# A nanobody against Extracellular metalloproteinase 3

The target was Extracellular metalloproteinase 3, in this sequence: MPATDALQPPLTKAERQICKEYGGWTNFMQSMGLKPWDSDDAEEGKAILAAFAMRDKEEEDKAANNKTNSSSGSKSG

The starting nanobody, numbered sequentially rather than by an antibody scheme, was: QVQLQESGGGLVQAGGSLRLSCAVSGIASSRLLMYWYRQAPGKQRELVAIINRYGVTWYADSAKGRFTISRDNTKNTVYLQMDNLKPEDTAVYYCNAFRRLTDYWGQGTQVTVSS

In silico complex, binder last:
Amino acid sequence: MPATDALQPPLTKAERQICKEYGGWTNFMQSMGLKPWDSDDAEEGKAILAAFAMRDKEEEDKAANNKTNSSSGSKSG
Amino acid sequence: QVQLQESGGGLVQAGGSLRLSCAVSGIASSRLLMYWYRQAPGKQRELVAIINRYGVTWYADSAKGRFTISRDNTKNTVYLQMDNLKPEDTAVYYCNAFRRLTDYWGQGTQVTVSS
Repeated sequence: MPATDALQPPLTKAERQICKEYGGWTNFMQSMGLKPWDSDDAEEGKAILAAFAMRDKEEEDKAANNKTNSSSGSKSG
Repeated sequence: QVQLQESGGGLVQAGGSLRLSCAVSGIASSRLLMYWYRQAPGKQRELVAIINRYGVTWYADSAKGRFTISRDNTKNTVYLQMDNLKPEDTAVYYCNAFRRLTDYWGQGTQVTVSS
């Protein structure tokens, strides 16, 4: 099972963050009923992560206009 | 050629129900990852529900407990059952499919929920 985390396809930063919140590629794929080793299932898993990442990017953009924590400065990078 | 056609939208009073249909042609719907999105005027498009090729579902928090996505492979159609509708649910609803790095979109169906 840990070896199947190595099958993670190329992901954007936002997609990797969501995948990490699920506990890795294998755990994410299992949560969606998908087989991490199957190439068609991997395409579906990435498409789902992309859809979730689009939602999260929009939420981040809205939060960036909220200046309640301007001193935190720990952005970056 | 894969095509998606939504139907079942309309005007309904708050608390009412509608069932949206997404008819799939050109491929068996069981080979597709299928989504429902919605977009209200002046707002960004919102993911509502997902059904994967194996029938596993996911719902946005705004939809949980009120909406149900399902697939009928004999009719090659995906459904969104919407119950306890609220004015906030007013939007154009789109079905979307993914296969082999390609997204397919329907034309959308209008749902209007009056108070």

Every structure and outcome here was predicted by computation, and none was measured.

The nanobody lay across a mostly helical surface. In CDR2, Arg53 formed salt bridges with target Asp41 and Glu44, while Tyr54 rested on the target's loop residue Leu34 and hydrogen-bonded to Lys35 and Asp41. Binder Leu33, Leu47, Ile50, Val56 and Trp58 covered a largely nonpolar patch including target Met32, Ile48 and Phe52. From CDR3, Phe98 met target Glu43 and Ala47.

Each step modified the incumbent, the best design so far, and was judged against it.

## Step 1: I50F+R53Q+V56W

This variant ranked far worse than the start and had no reliable pose. Glutamine removed the charge that binder Arg53 had offered target Asp41 and Glu44, while aromatic rings at 50 and 56 may have crowded the nonpolar patch.

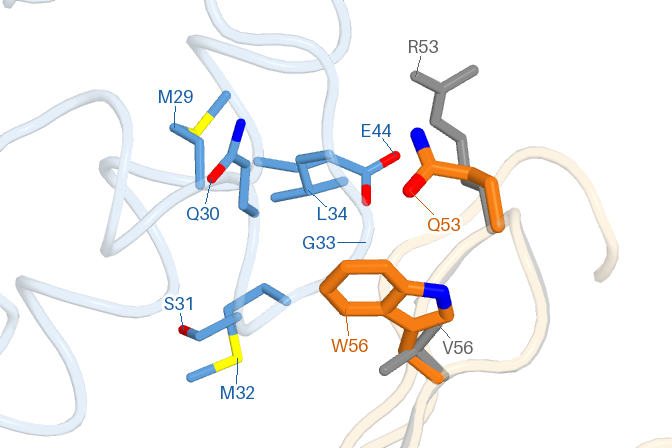
R53Q and V56W overlaid on the earlier pose near target Met32 and Glu44, with old side chains gray, new ones orange and target residues blue. Throughout, dashed lines are the polar contacts of just the one model drawn; the description keeps to bonds found in a majority of the models.

## Step 2: L33R+V56I

The pair ranked far worse, and its placement was uncertain. In CDR1, Leu33 had packed against target Glu44 and Ile48. Arginine might complement the acid but would suit the isoleucine poorly. V56I added bulk beside target Met32.

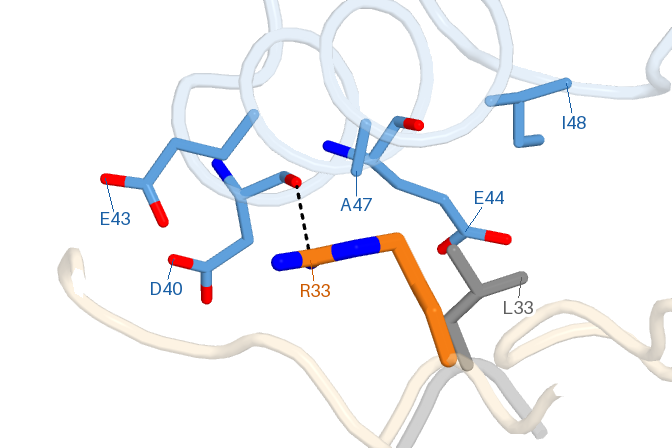
L33R near target Glu44 and Ile48.

## Step 3: R53Y+Y54H

A far worse ranking followed, with no dependable pose. Tyrosine could not reproduce binder Arg53's salt bridges, and histidine offered a smaller, more polar ring to target Leu34.

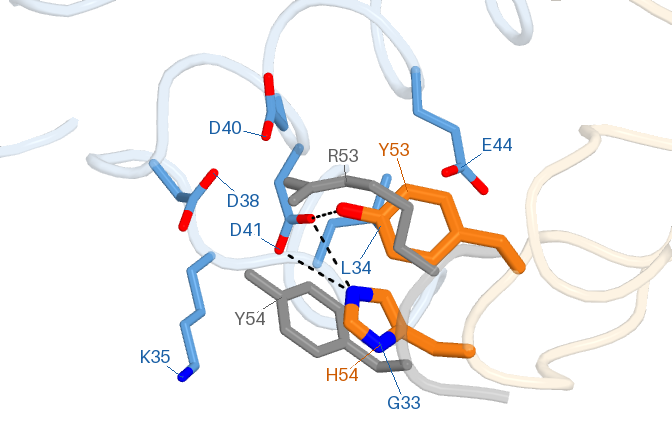
R53Y and Y54H near target Leu34, Asp41 and Glu44.

## Step 4: N52H+L101Y

These substitutions ranked far worse and left the pose unresolved. Binder Asn52 had hydrogen-bonded to the backbone of target Met32, where a ring may not have fitted. In CDR3, Leu101 had only grazed target Glu43.

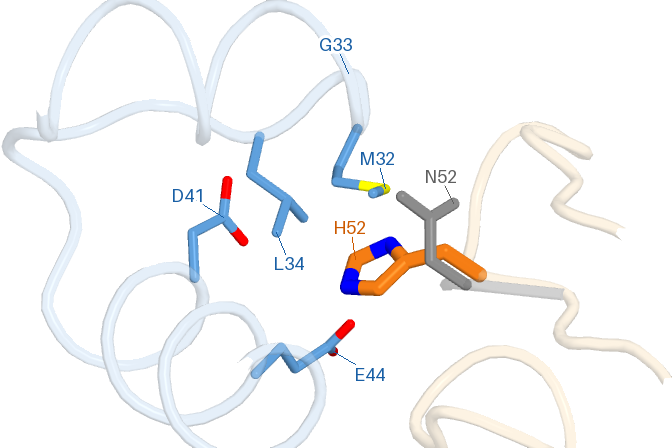
N52H overlaid on the earlier pose near target Met32 and Leu34.

## Step 5: N52T+F98Y+D103N

This combination ranked better and became the incumbent. Binder Thr52 traded the backbone hydrogen bond for packing against target Leu34. Tyr98 kept the contact with target Ala47, and position 103 made no lasting contact before or after. Removing its negative charge may have suited the acidic target, but no substitution could be credited alone.

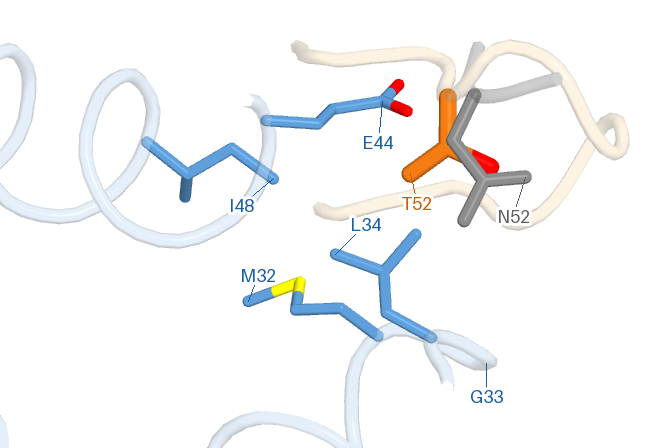
N52T near target Met32, Leu34 and Ile48.

## Step 6: R31K+L101Y

The design ranked better again, and both substitutions were carried forward. Where leucine had hardly reached target Glu43, Tyr101 packed against it and formed a hydrogen bond, plausibly explaining the gain. Binder position 31 stayed off the interface.

The improvement came despite the loss of binder Tyr35's hydrogen bond to the target Ala47 backbone and of framework contacts with target Ala51 and Glu58. It also cast suspicion on N52H in step 4.

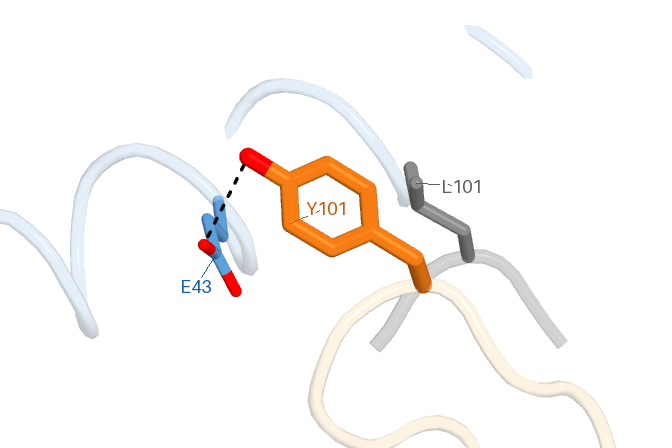
L101Y beside target Glu43.

## Step 7: V56W+W58E+Y98W

The result ranked far worse, without a credible pose. Binder Trp58 had lain against target Phe52 and Arg55. Glutamate could in principle pair with the arginine, but it gave up a broad aromatic face. The tryptophans introduced at 56 and 98 may also have been too large.

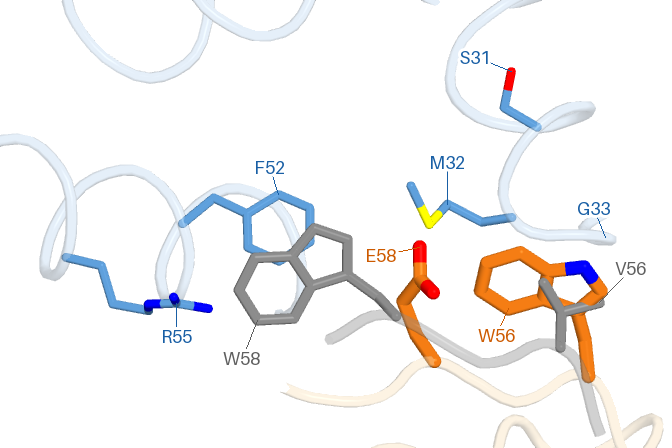
V56W and W58E near target Met32, Phe52 and Arg55.

## Step 8: L33A+Y101S

Shrinking these side chains produced a design that ranked far worse. Binder Ala33 still touched target Glu44 but no longer reached Ile48. Ser101 barely met target Glu43, suggesting that a hydroxyl was of little use without tyrosine's reach.

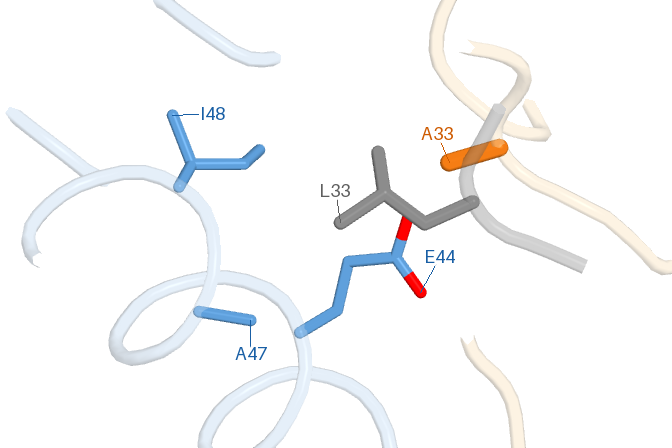
L33A near target Glu44 and Ile48.

## Step 9: Y54H+Y98N+R100N

This set ranked worse. Binder His54 kept the hydrogen bond to target Asp41 but lost the packing on it and Leu34. Asn98 retained only target Ala47, whereas Tyr98 in the incumbent also lay against Glu43. A new backbone hydrogen bond from Asn100 to target Glu43 apparently did not compensate.

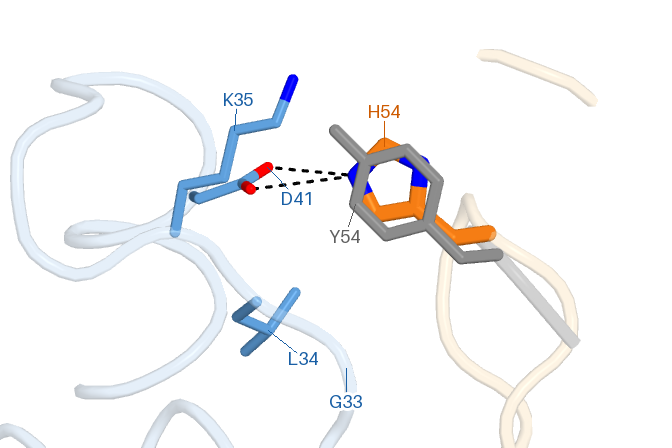
Y54H near target Leu34 and Asp41.

## Step 10: L33F+Y98H+Y101H

Against the incumbent, the variant ranked far worse. Binder Phe33 exchanged target Ile48 for Leu34, and His101 lost its hold on target Glu43. His98 gained a hydrogen bond to target Glu44, but binder Arg53 lost its packing and backbone hydrogen bond there. The new contacts seemed poor replacements.

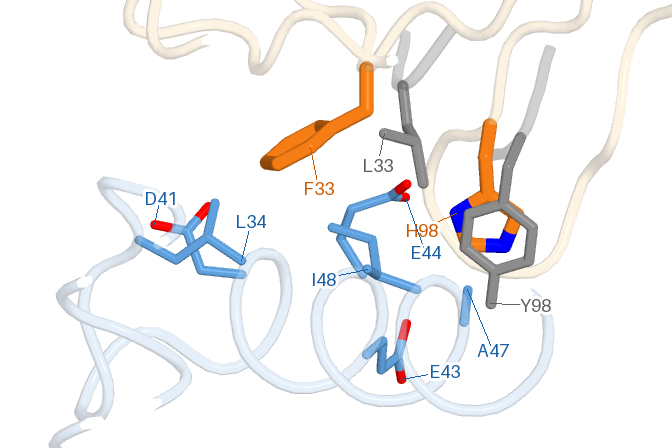
L33F and Y98H near target Leu34, Glu44 and Ile48.

## Step 11: T52Y+Y54V

The two changes ranked far worse, and no pose could be trusted. Binder Thr52 had by then only brushed target Met32, Glu44 and Ile48, but the gap may have been too small for tyrosine. Valine at 54 had no side-chain donor for target Asp41.

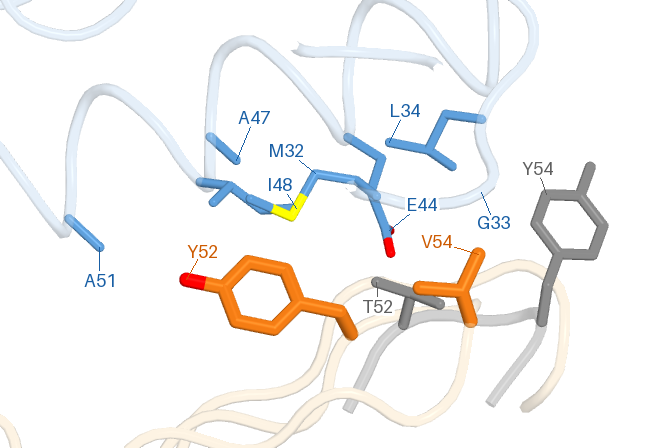
T52Y and Y54V near target Met32, Leu34 and Ile48.

## Step 12: Y35F+R53L+R100H

This design ranked worse, and it bound in a different predicted pose. Binder Leu53 kept a backbone hydrogen bond to target Glu44 and packed on Glu43, but the salt bridges were gone. Phe35 now met target Met54, while His100 remained peripheral. The shift suggested that Arg53 had helped orient the nanobody.

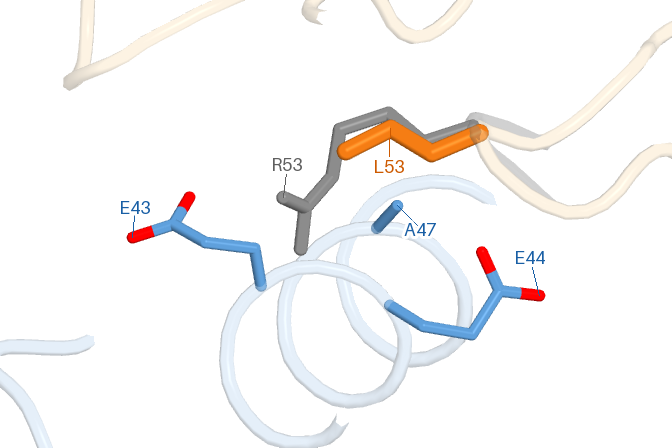
R53L near target Glu43 and Glu44, with the old binder overlaid on the new pose.

## Step 13: T52N+R53K

Although chemically conservative, the pair ranked far worse. Binder Asn52 regained its hydrogen bond to the target Met32 backbone. Lys53 kept the salt bridges to target Asp41 and Glu44, losing only the backbone hydrogen bond to Glu44. The contacts did not explain so large a drop.

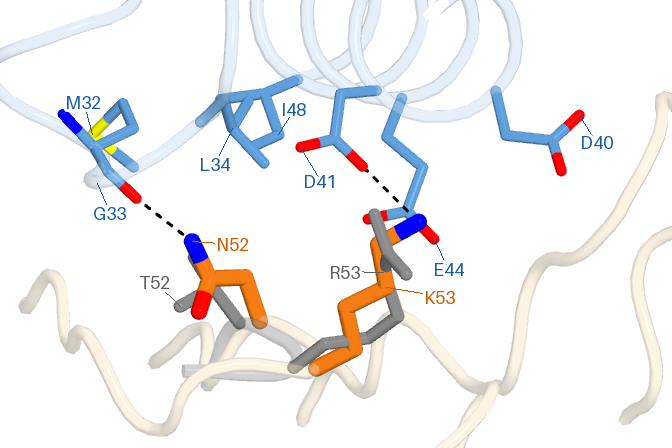
T52N and R53K near target Met32, Asp41 and Glu44.

## Step 14: Y54W+R100Y+Y101F

The aromatic trio ranked worse. Binder Trp54 hydrogen-bonded to target Asp41 but lost tyrosine's packing. Phe101 still lay against target Glu43 but had no hydroxyl to bond with it, and Tyr100 made only glancing contact. A new salt bridge between binder Arg99 and target Asp40 did not rescue the design.

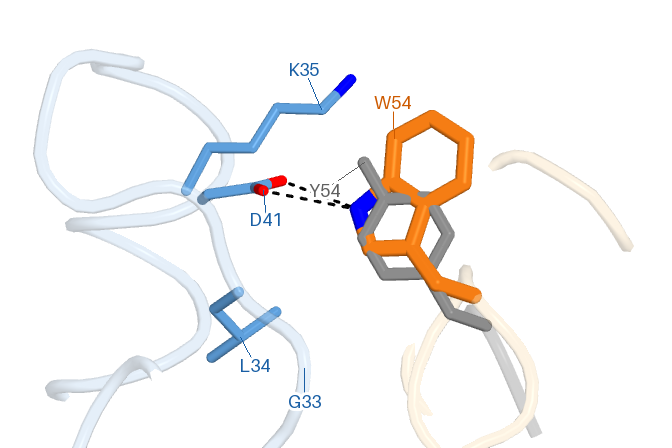
Y54W near target Leu34 and Asp41.

## Step 15: R53N+V56Y

Here the design ranked far worse. Short, neutral Asn53 hydrogen-bonded to target Glu44 but could form no salt bridges. That loss probably outweighed the extra packing of binder Tyr56 on target Gly33 and of Tyr54 on target Lys35.

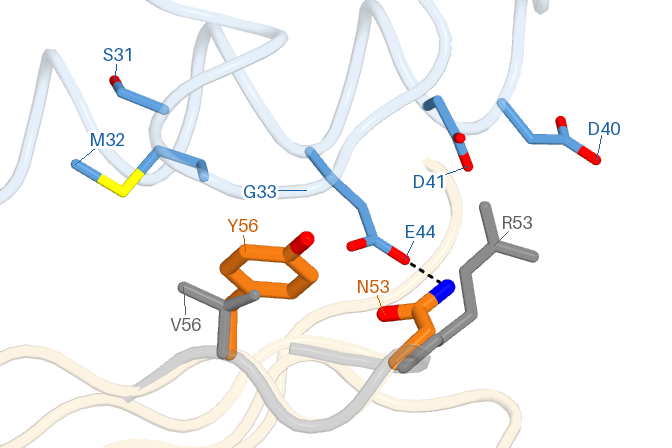
R53N and V56Y near target Met32, Gly33, Asp41 and Glu44.

## Step 16: I50M+Y54F

The outcome was a far worse ranking. Binder Phe54 stayed on target Leu34 but, lacking a hydroxyl, lost the hydrogen bond and packing with Asp41. Met50 reached target Ile48 as well as Phe52. Elsewhere, binder Glu46 came close to target Glu59, a potentially repulsive pairing.

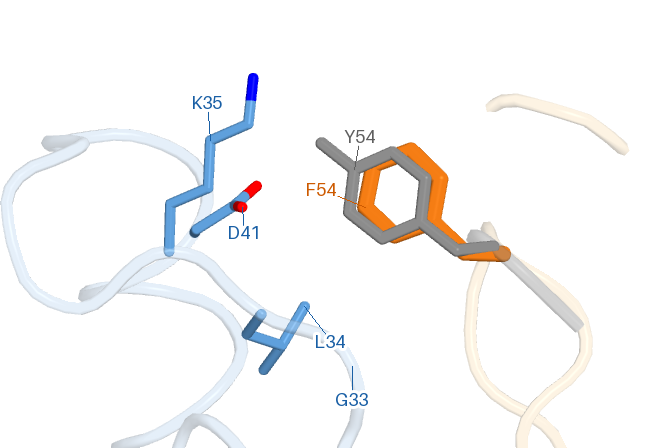
Y54F near target Leu34 and Asp41.

## Step 17: I50L+Y98T

These substitutions ranked worse. Binder Leu50 added target Ile48 to its contact with Phe52, but Thr98 lost steady contact with the target. Removing the ring from Glu43 and Ala47 was the likelier cause.

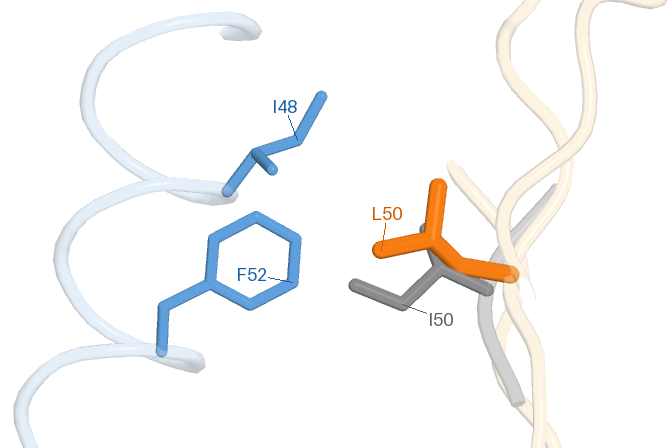
I50L beside target Ile48 and Phe52.

## What the target wants from a binder

The best design came from step 6 and carried R31K+N52T+F98Y+L101Y+D103N. It ranked far better than the start, with a moderately confident predicted interface.

Its sequence was: QVQLQESGGGLVQAGGSLRLSCAVSGIASSKLLMYWYRQAPGKQRELVAIITRYGVTWYADSAKGRFTISRDNTKNTVYLQMDNLKPEDTAVYYCNAYRRYTNYWGQGTQVTVSS

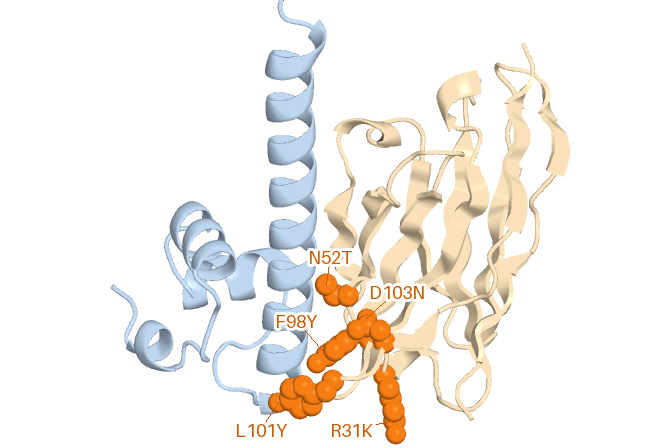
The whole final complex, target pale blue and binder pale orange, with side chains that differ from the start as orange spheres.

Because substitutions always came in groups, the preferences at individual positions were inferences. At the target's acidic residues, the predictions favored binder Arg53 bridging Asp41 and Glu44, and tyrosines able both to pack and to hydrogen-bond: Tyr54 at Leu34 and Asp41, and Tyr101 at Glu43. They also favored a ring such as Tyr98 over target Glu43 and Ala47.

On the nonpolar patch, they favored moderately sized aliphatic side chains: binder Leu33 against target Ile48, Ile50 against Phe52, and Val56 against Met32. Binder Leu47 and Trp58 covered target Phe52 and Arg55, and a compact threonine suited binder position 52.

The predictions argued against bulky rings at binder positions 50, 52 and 56, against shortening 33, 98 or 101, and against removing the hydroxyl at 54 or 101. Every variant that replaced Arg53 ranked lower, even the one with lysine.